Substitutions in a minibinder against methylmalonyl-CoA epimerase

The starting design was a 67-residue minibinder that laid two helices against primate mitochondrial methylmalonyl-CoA epimerase. All structures and changes in binding described here were computed, not measured.

Target sequence: MTSFLLGTLKGLFSRLQAPIPTLRASSTSQPLDQVAGSLWNLGRLNHVAIAVPDLEKAAAFYKNILGAQVSEAVPLPEHGVSVVFVNLGNTKMELLHPLGRDSPIAGFLQKNKAGGMHHICIEVDNINAAVMDLKTKKIRSLSEEVKIGAHGKPVIFLHPKDCGGVLVELEQA

Starting design: NSSLSSGEALEELEKFRFTAYQYRDIIEAILRMAEASGGEDKRRYERQAAELLRKLERYIADYERRN

Predicted complex (target, then binder):
Amino acid sequence: MTSFLLGTLKGLFSRLQAPIPTLRASSTSQPLDQVAGSLWNLGRLNHVAIAVPDLEKAAAFYKNILGAQVSEAVPLPEHGVSVVFVNLGNTKMELLHPLGRDSPIAGFLQKNKAGGMHHICIEVDNINAAVMDLKTKKIRSLSEEVKIGAHGKPVIFLHPKDCGGVLVELEQA
Amino acid sequence: NSSLSSGEALEELEKFRFTAYQYRDIIEAILRMAEASGGEDKRRYERQAAELLRKLERYIADYERRN
Repeated sequence: MTSFLLGTLKGLFSRLQAPIPTLRASSTSQPLDQVAGSLWNLGRLNHVAIAVPDLEKAAAFYKNILGAQVSEAVPLPEHGVSVVFVNLGNTKMELLHPLGRDSPIAGFLQKNKAGGMHHICIEVDNINAAVMDLKTKKIRSLSEEVKIGAHGKPVIFLHPKDCGGVLVELEQA
Repeated sequence: NSSLSSGEALEELEKFRFTAYQYRDIIEAILRMAEASGGEDKRRYERQAAELLRKLERYIADYERRN
């Protein structure tokens, strides 16, 4: 099943003549030799997530007033949100609106009716090593285990009280 | 449909491509998790990816019909 789905996906994009995806899985060295020192590294800012009460209105602001490239809304019902991506070149913004009955951002929007910055997401090269290291440094996470995030990648959220009041998401690159 | 100006057609194409790339990236990541999983977890990831893939197919078909 997985290989069939991947083949279908590749077929769709080869018909569209889509640009070759920029994969970080370089054809070069996978540095598997763990020398003494850091077992993980912080990477780039993957996105800033903004919870919004009106997804179309927020997207129009970024597109028509600020001149950014925006996506159509992408429904992610397993994560209780619809997402509009805003391309900033070096990173993205994610405009989030609740989808379904039990959206994890519904409470945030109830308390922040005009919307607001929900979290930042920073990539790490080895999320399991990062979680272990942060635990030794007494940095709390919101879950005991790494979870699969809205992008289908392993993620974990750090407690805002340990992160200067910011909800920080770490995501495996 | 040639009723759009060339600037409007380019914007529509760019929005379409950017949206399609977001779908692709998410589906690929879910399928990687499916490959790394077994049993019910694997089947759940495959169902999620399949559903999102159907939405992408419909989105692409709708764009191609308009253009």

Binder helix 1 ran along the target's Q69–L76 stretch, past F85, to the loop around H151. Both binder helices also met the hydrophobic face of the target's N-terminal helix, including L5, L9 and F13. Each mutant was compared with the parent sequence, meaning the best design up to that point.

K42R with E64A, both in helix 2, was predicted to strengthen the interaction. Arginine hydrogen-bonded to target T2, which lysine had only grazed, while alanine gave up a salt bridge to target R15. The new bond may have outweighed that loss, but the substitutions were not tested separately. Both entered the parent sequence.

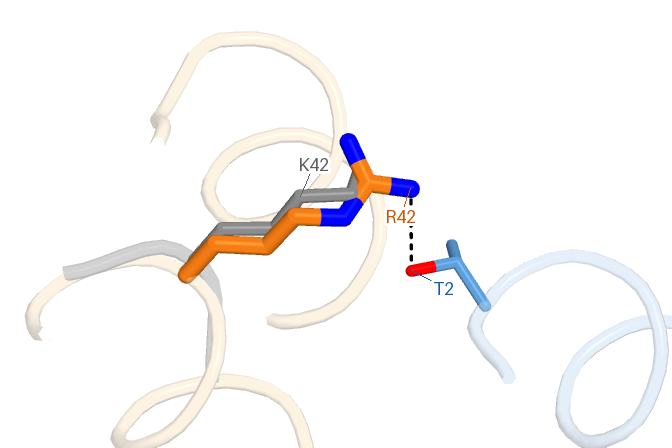
K42R beside target T2, with the old side chain gray, the new one orange and the target residue blue. The close-ups each come from a single predicted structure, whose polar contacts are dashed; the description keeps to bonds found in a majority of the models.

For Q22A in helix 1, the estimate was greatly diminished binding. Glutamine had rested on target F85 and hydrogen-bonded to target K92, whereas alanine kept only the F85 contact. A methyl group was probably too small to fill this site.

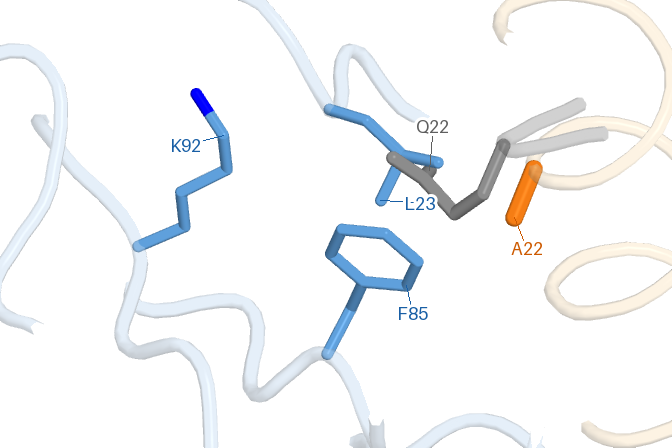
Q22A with target L23, F85 and K92.

Under T19L, also in helix 1, predicted binding was far worse. Threonine had lain against target S71 and E72, hydrogen-bonding to the E72 backbone. Leucine, lacking a hydroxyl, met target Q69 and N87 instead, and binder E11 lost its salt bridge to target K63. Replacing a small polar anchor with a larger hydrocarbon apparently shifted the binder.

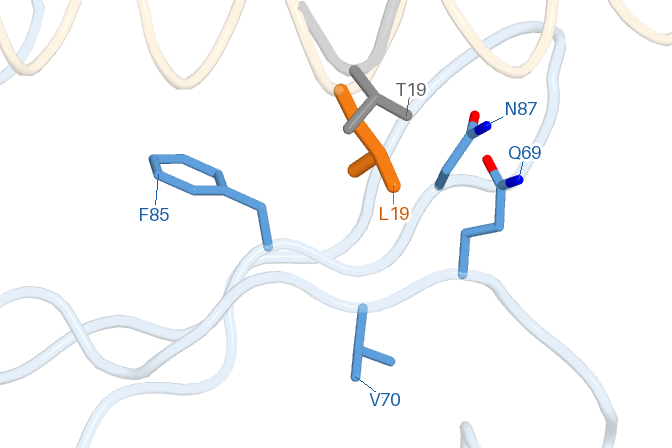
T19L with target Q69, V70, F85 and N87, the old binder superimposed on the new pose.

With M33A, the modelled complex seemed more loosely bound. Methionine had reached from helix 1 to target I148, while alanine only brushed target G152. The lost hydrophobic contact was the likely cost, and the parent sequence stood.

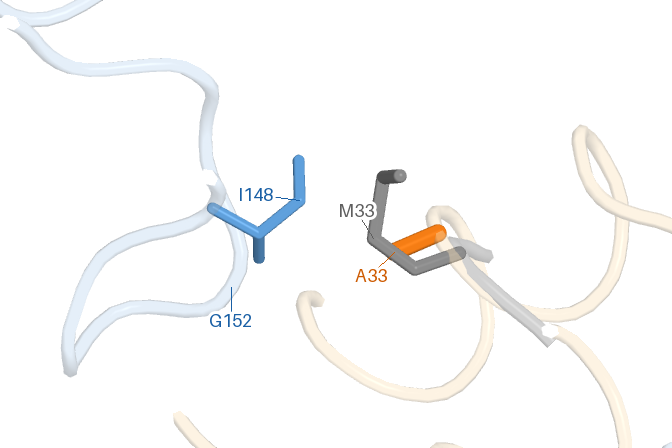
M33A with target I148 and G152.

After L56P, the binder showed a large loss in predicted affinity. Leucine had nestled against target L12 and F13, but the mutant could not be placed reliably on the target. Proline lacks the backbone amide hydrogen that helices depend on, so it probably disrupted helix 2 as well as the packing.

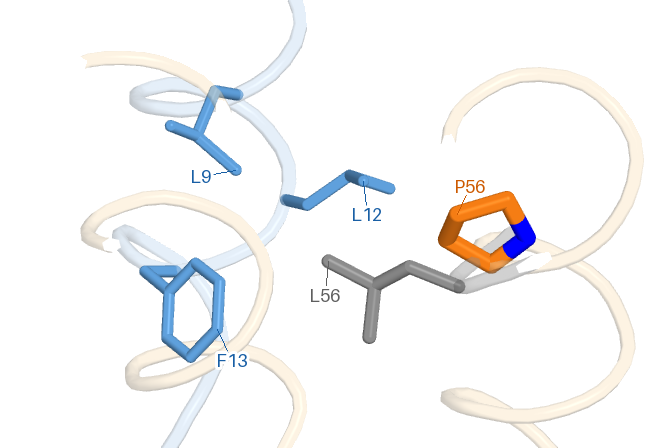
L56P superimposed on the earlier design's pose, with target L9, L12 and F13.

For the A29N mutant, computed affinity rose. Asparagine kept alanine's contacts from helix 1 to target G152 and K153 and added a hydrogen bond to the target's H151 backbone. Loops often leave backbone groups free for a short amide to pair with, which may explain the gain even though binder Q22 lost its bond to target K92. A29N was carried forward.

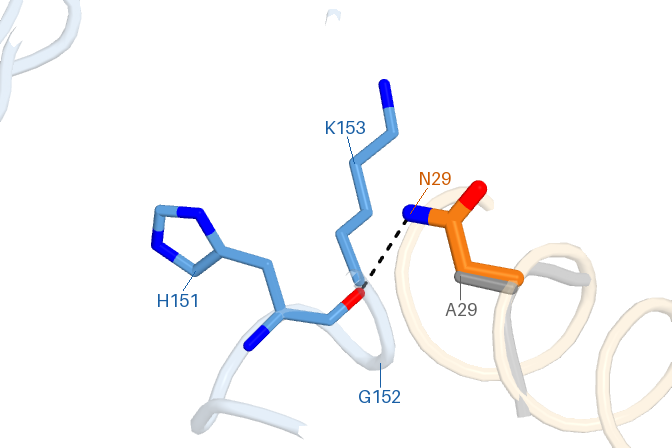
A29N with target H151, G152 and K153.

M33A, now made alongside N29, was predicted to strengthen the interaction. This time alanine retained the contact that methionine made with target I148. Binder N29, one helical turn away, may have settled this region so that a small side chain sufficed, although the contacts did not show why it did better. M33A joined the parent sequence.

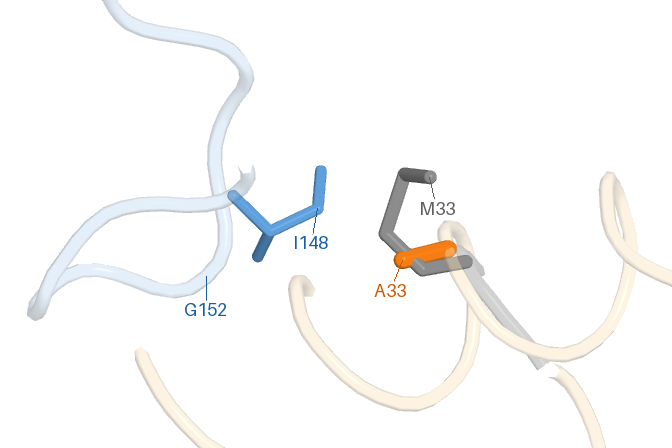
M33A in the N29 background, with target I148 and G152.

I30S was estimated to leave binding essentially unchanged and was not kept. Isoleucine and serine both merely skimmed target G152, suggesting that this helix 1 position contributed little to the interface.

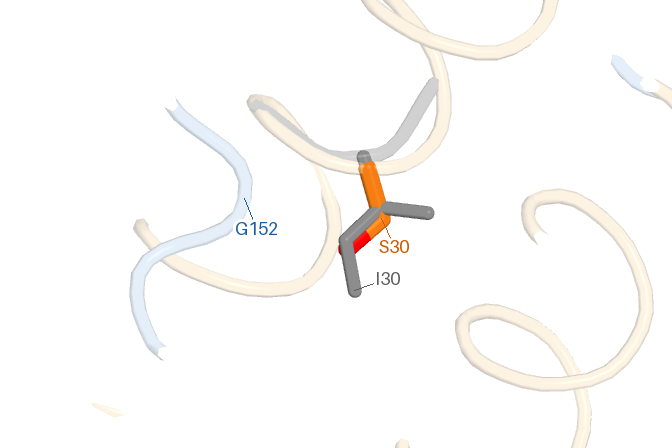
I30S beside target G152.

Under Y45F in helix 2, modelled binding was about the same. Either ring leaned on target I148, so the tyrosine hydroxyl appeared dispensable against this nonpolar partner. The parent sequence kept tyrosine.

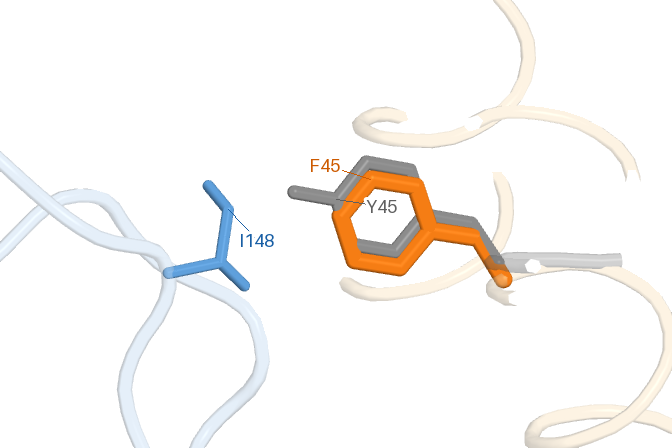
Y45F beside target I148.

With E35L in helix 1 and L53Y in helix 2, the predicted complex seemed about as tightly bound. Binder position 35 stayed against target T2. Tyrosine kept target T8 and L9, exchanged L5 for L12 and hydrogen-bonded to the T8 backbone, but binder A50 and E57 lost their respective contacts with target L5 and L12. Gains and losses may have cancelled, and neither substitution was retained.

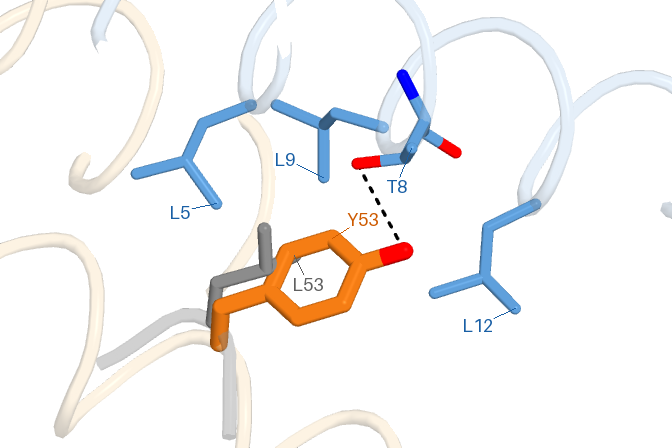
L53Y with target L5, T8, L9 and L12.

After R42K and L53M, expected affinity was on a par with the parent sequence, which was retained. Binder R42 was by then only just within reach of target T2, as was the restored lysine. Methionine preserved leucine's contacts with target T8 and L9, though not L5, suggesting that this surface accepted several hydrophobic shapes.

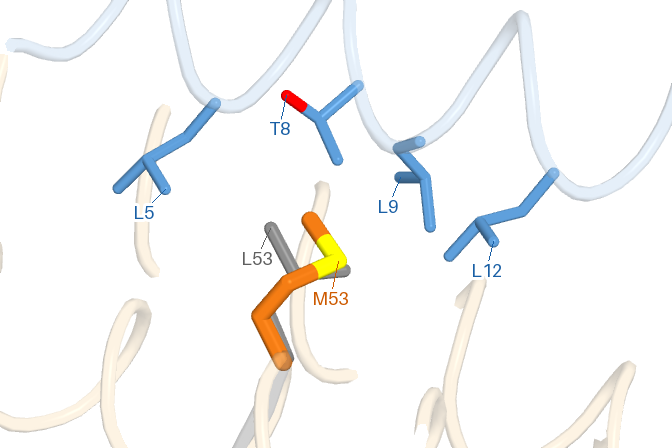
L53M with target L5, T8, L9 and L12.

For the Y21I mutant, predicted affinity stayed level. Tyrosine in helix 1 had touched target F13, A18 and P19 and hydrogen-bonded to the P19 backbone, whereas isoleucine scarcely reached F13. The contacts did not explain why this loss was tolerated, and the substitution was set aside.

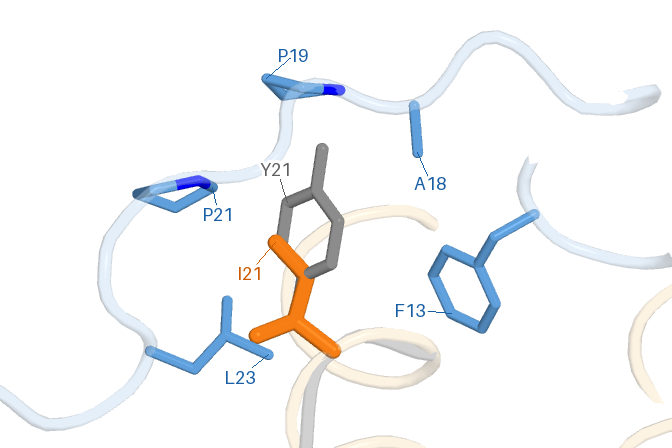
Y21I with target F13, A18, P19, P21 and L23.

N29E with Q48H was predicted to weaken the interaction sharply. Glutamate remained against target G152 and K153 but lost the hydrogen bond to the H151 backbone. In helix 2, histidine met target E78 as glutamine had. Exchanging an amide for a carboxylate that cannot donate a hydrogen bond was a plausible cause, but a contribution from Q48H could not be excluded.

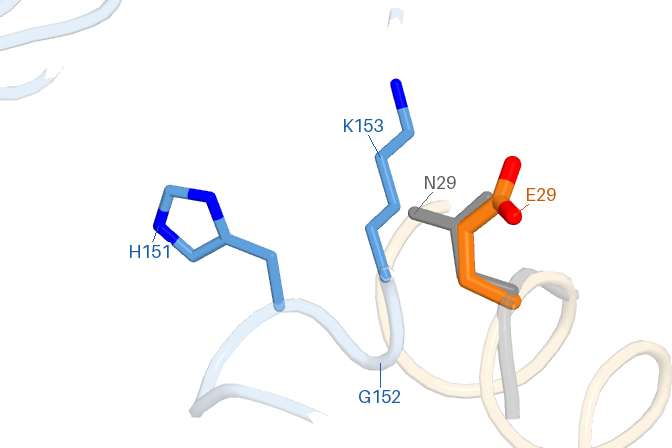
N29E with target H151, G152 and K153.

For R24Y in helix 1, the estimate was little change in binding, and arginine stayed. Tyrosine retained target L9 and F13 and traded P21 for I20, while binder E28, L53 and L56 each lost some contact with the target's N-terminal helix. The ring presumably stood in for the nonpolar stem of arginine.

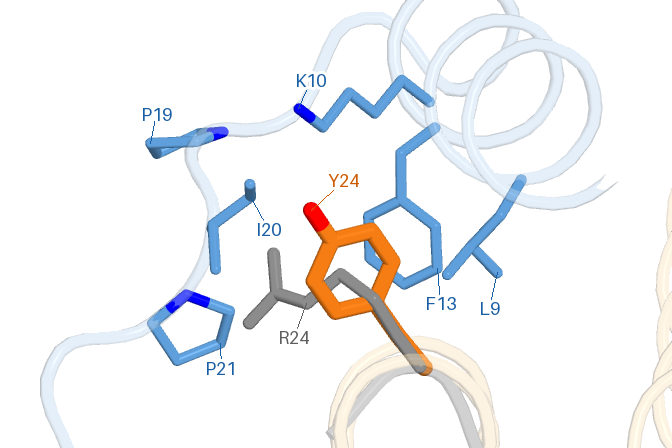
R24Y with target L9, F13, I20, P21 and their neighbors.

Under Y23F in helix 1, computed binding was worse. Both rings sat on target V74, but contacts from binder Y21 to target P19 and from binder R24 to target P21 disappeared. The hydroxyl seemed to matter, though no hydrogen bond accounted for it and the same contacts had been lost harmlessly in Y21I.

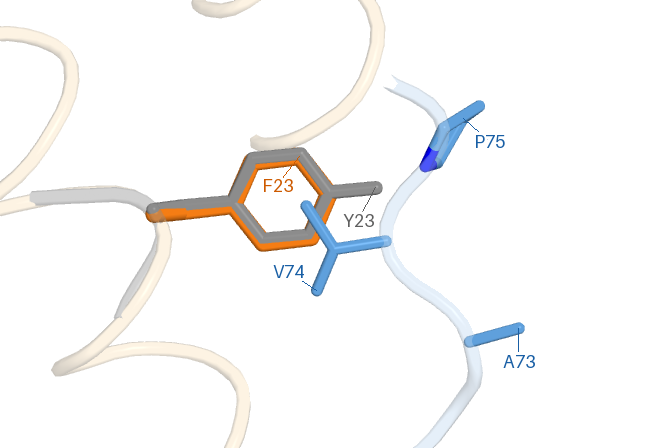
Y23F with target A73, V74 and P75.

With F18A and K55A, the modelled complex seemed far more loosely bound. The phenylalanine in helix 1 had spanned target Q69, V70, S71, F85 and N87, of which alanine reached only Q69. In helix 2, K55A removed a contact with target P75. Losing the broad aromatic packing probably mattered more, but neither substitution was tested alone.

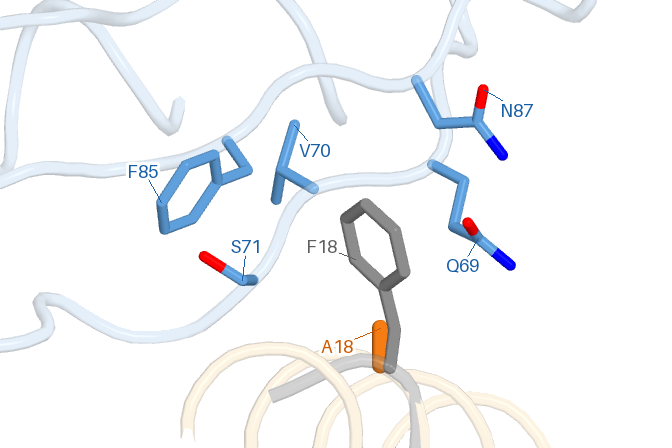
F18A with target Q69, V70, S71, F85 and N87.

After Q22Y, the binder showed a steep loss in expected affinity. Tyrosine kept glutamine's contact with target F85 and added L23 and K92, so wider contact did not mean a better fit. Taken with Q22A, this suggested a site suited to a flexible polar side chain of intermediate size.

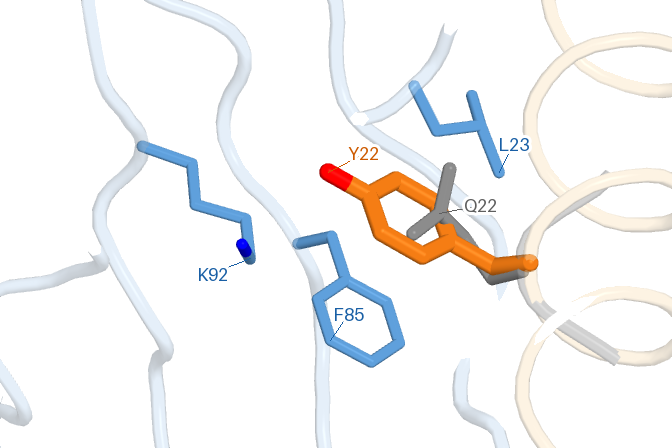
Q22Y with target L23, F85 and K92.

For the E14A mutant, predicted affinity held level, and the substitution was not adopted. Glutamate in helix 1 had made only glancing contact with target Q69, while alanine formed a backbone hydrogen bond to it. The acidic side chain appeared to add little.

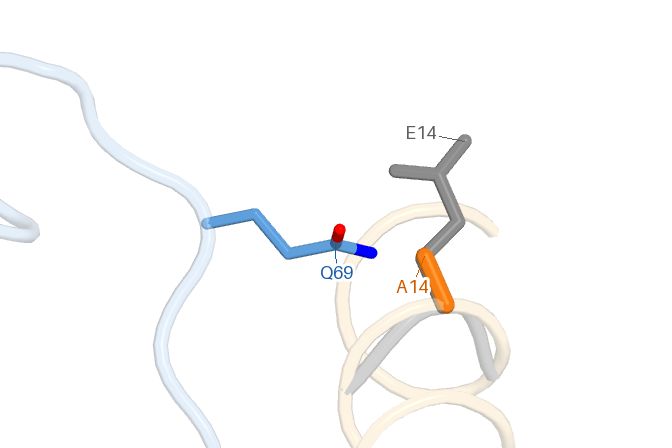
E14A beside target Q69.

The best design overall carried A29N, M33A, K42R and E64A. It ranked far above the starting design in predicted binding, and its interface was modelled with confidence.

Final design: NSSLSSGEALEELEKFRFTAYQYRDIIENILRAAEASGGEDRRRYERQAAELLRKLERYIADYARRN

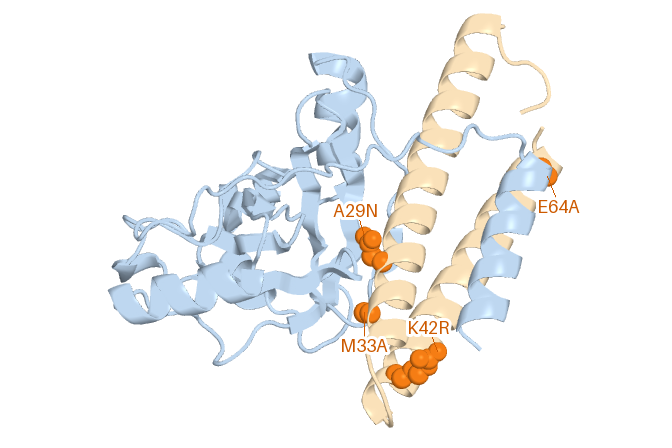
The final complex, with the target pale blue, the binder pale orange and side chains that differ from the start as orange spheres.

The predictions favored an interface carried largely by binder helix 1: threonine at 19 to bond with the target's E72 backbone, glutamine at 22 against target F85, tyrosine at 23 on target V74, and asparagine at 29 to bond with the target's H151 backbone. Alanine at 33 was preferred only once N29 was present. Less directly, they supported an aromatic ring at binder position 18 and an unbroken helix 2 presenting L56 to target L12 and F13. Binder positions 14, 21, 24, 30, 35, 45 and 53 tolerated the substitutions tried, without benefit. The changes to avoid were leucine at 19, a much smaller or bulkier residue at 22, removal of the hydroxyl at 23, proline within helix 2 and, probably, an acidic side chain at 29.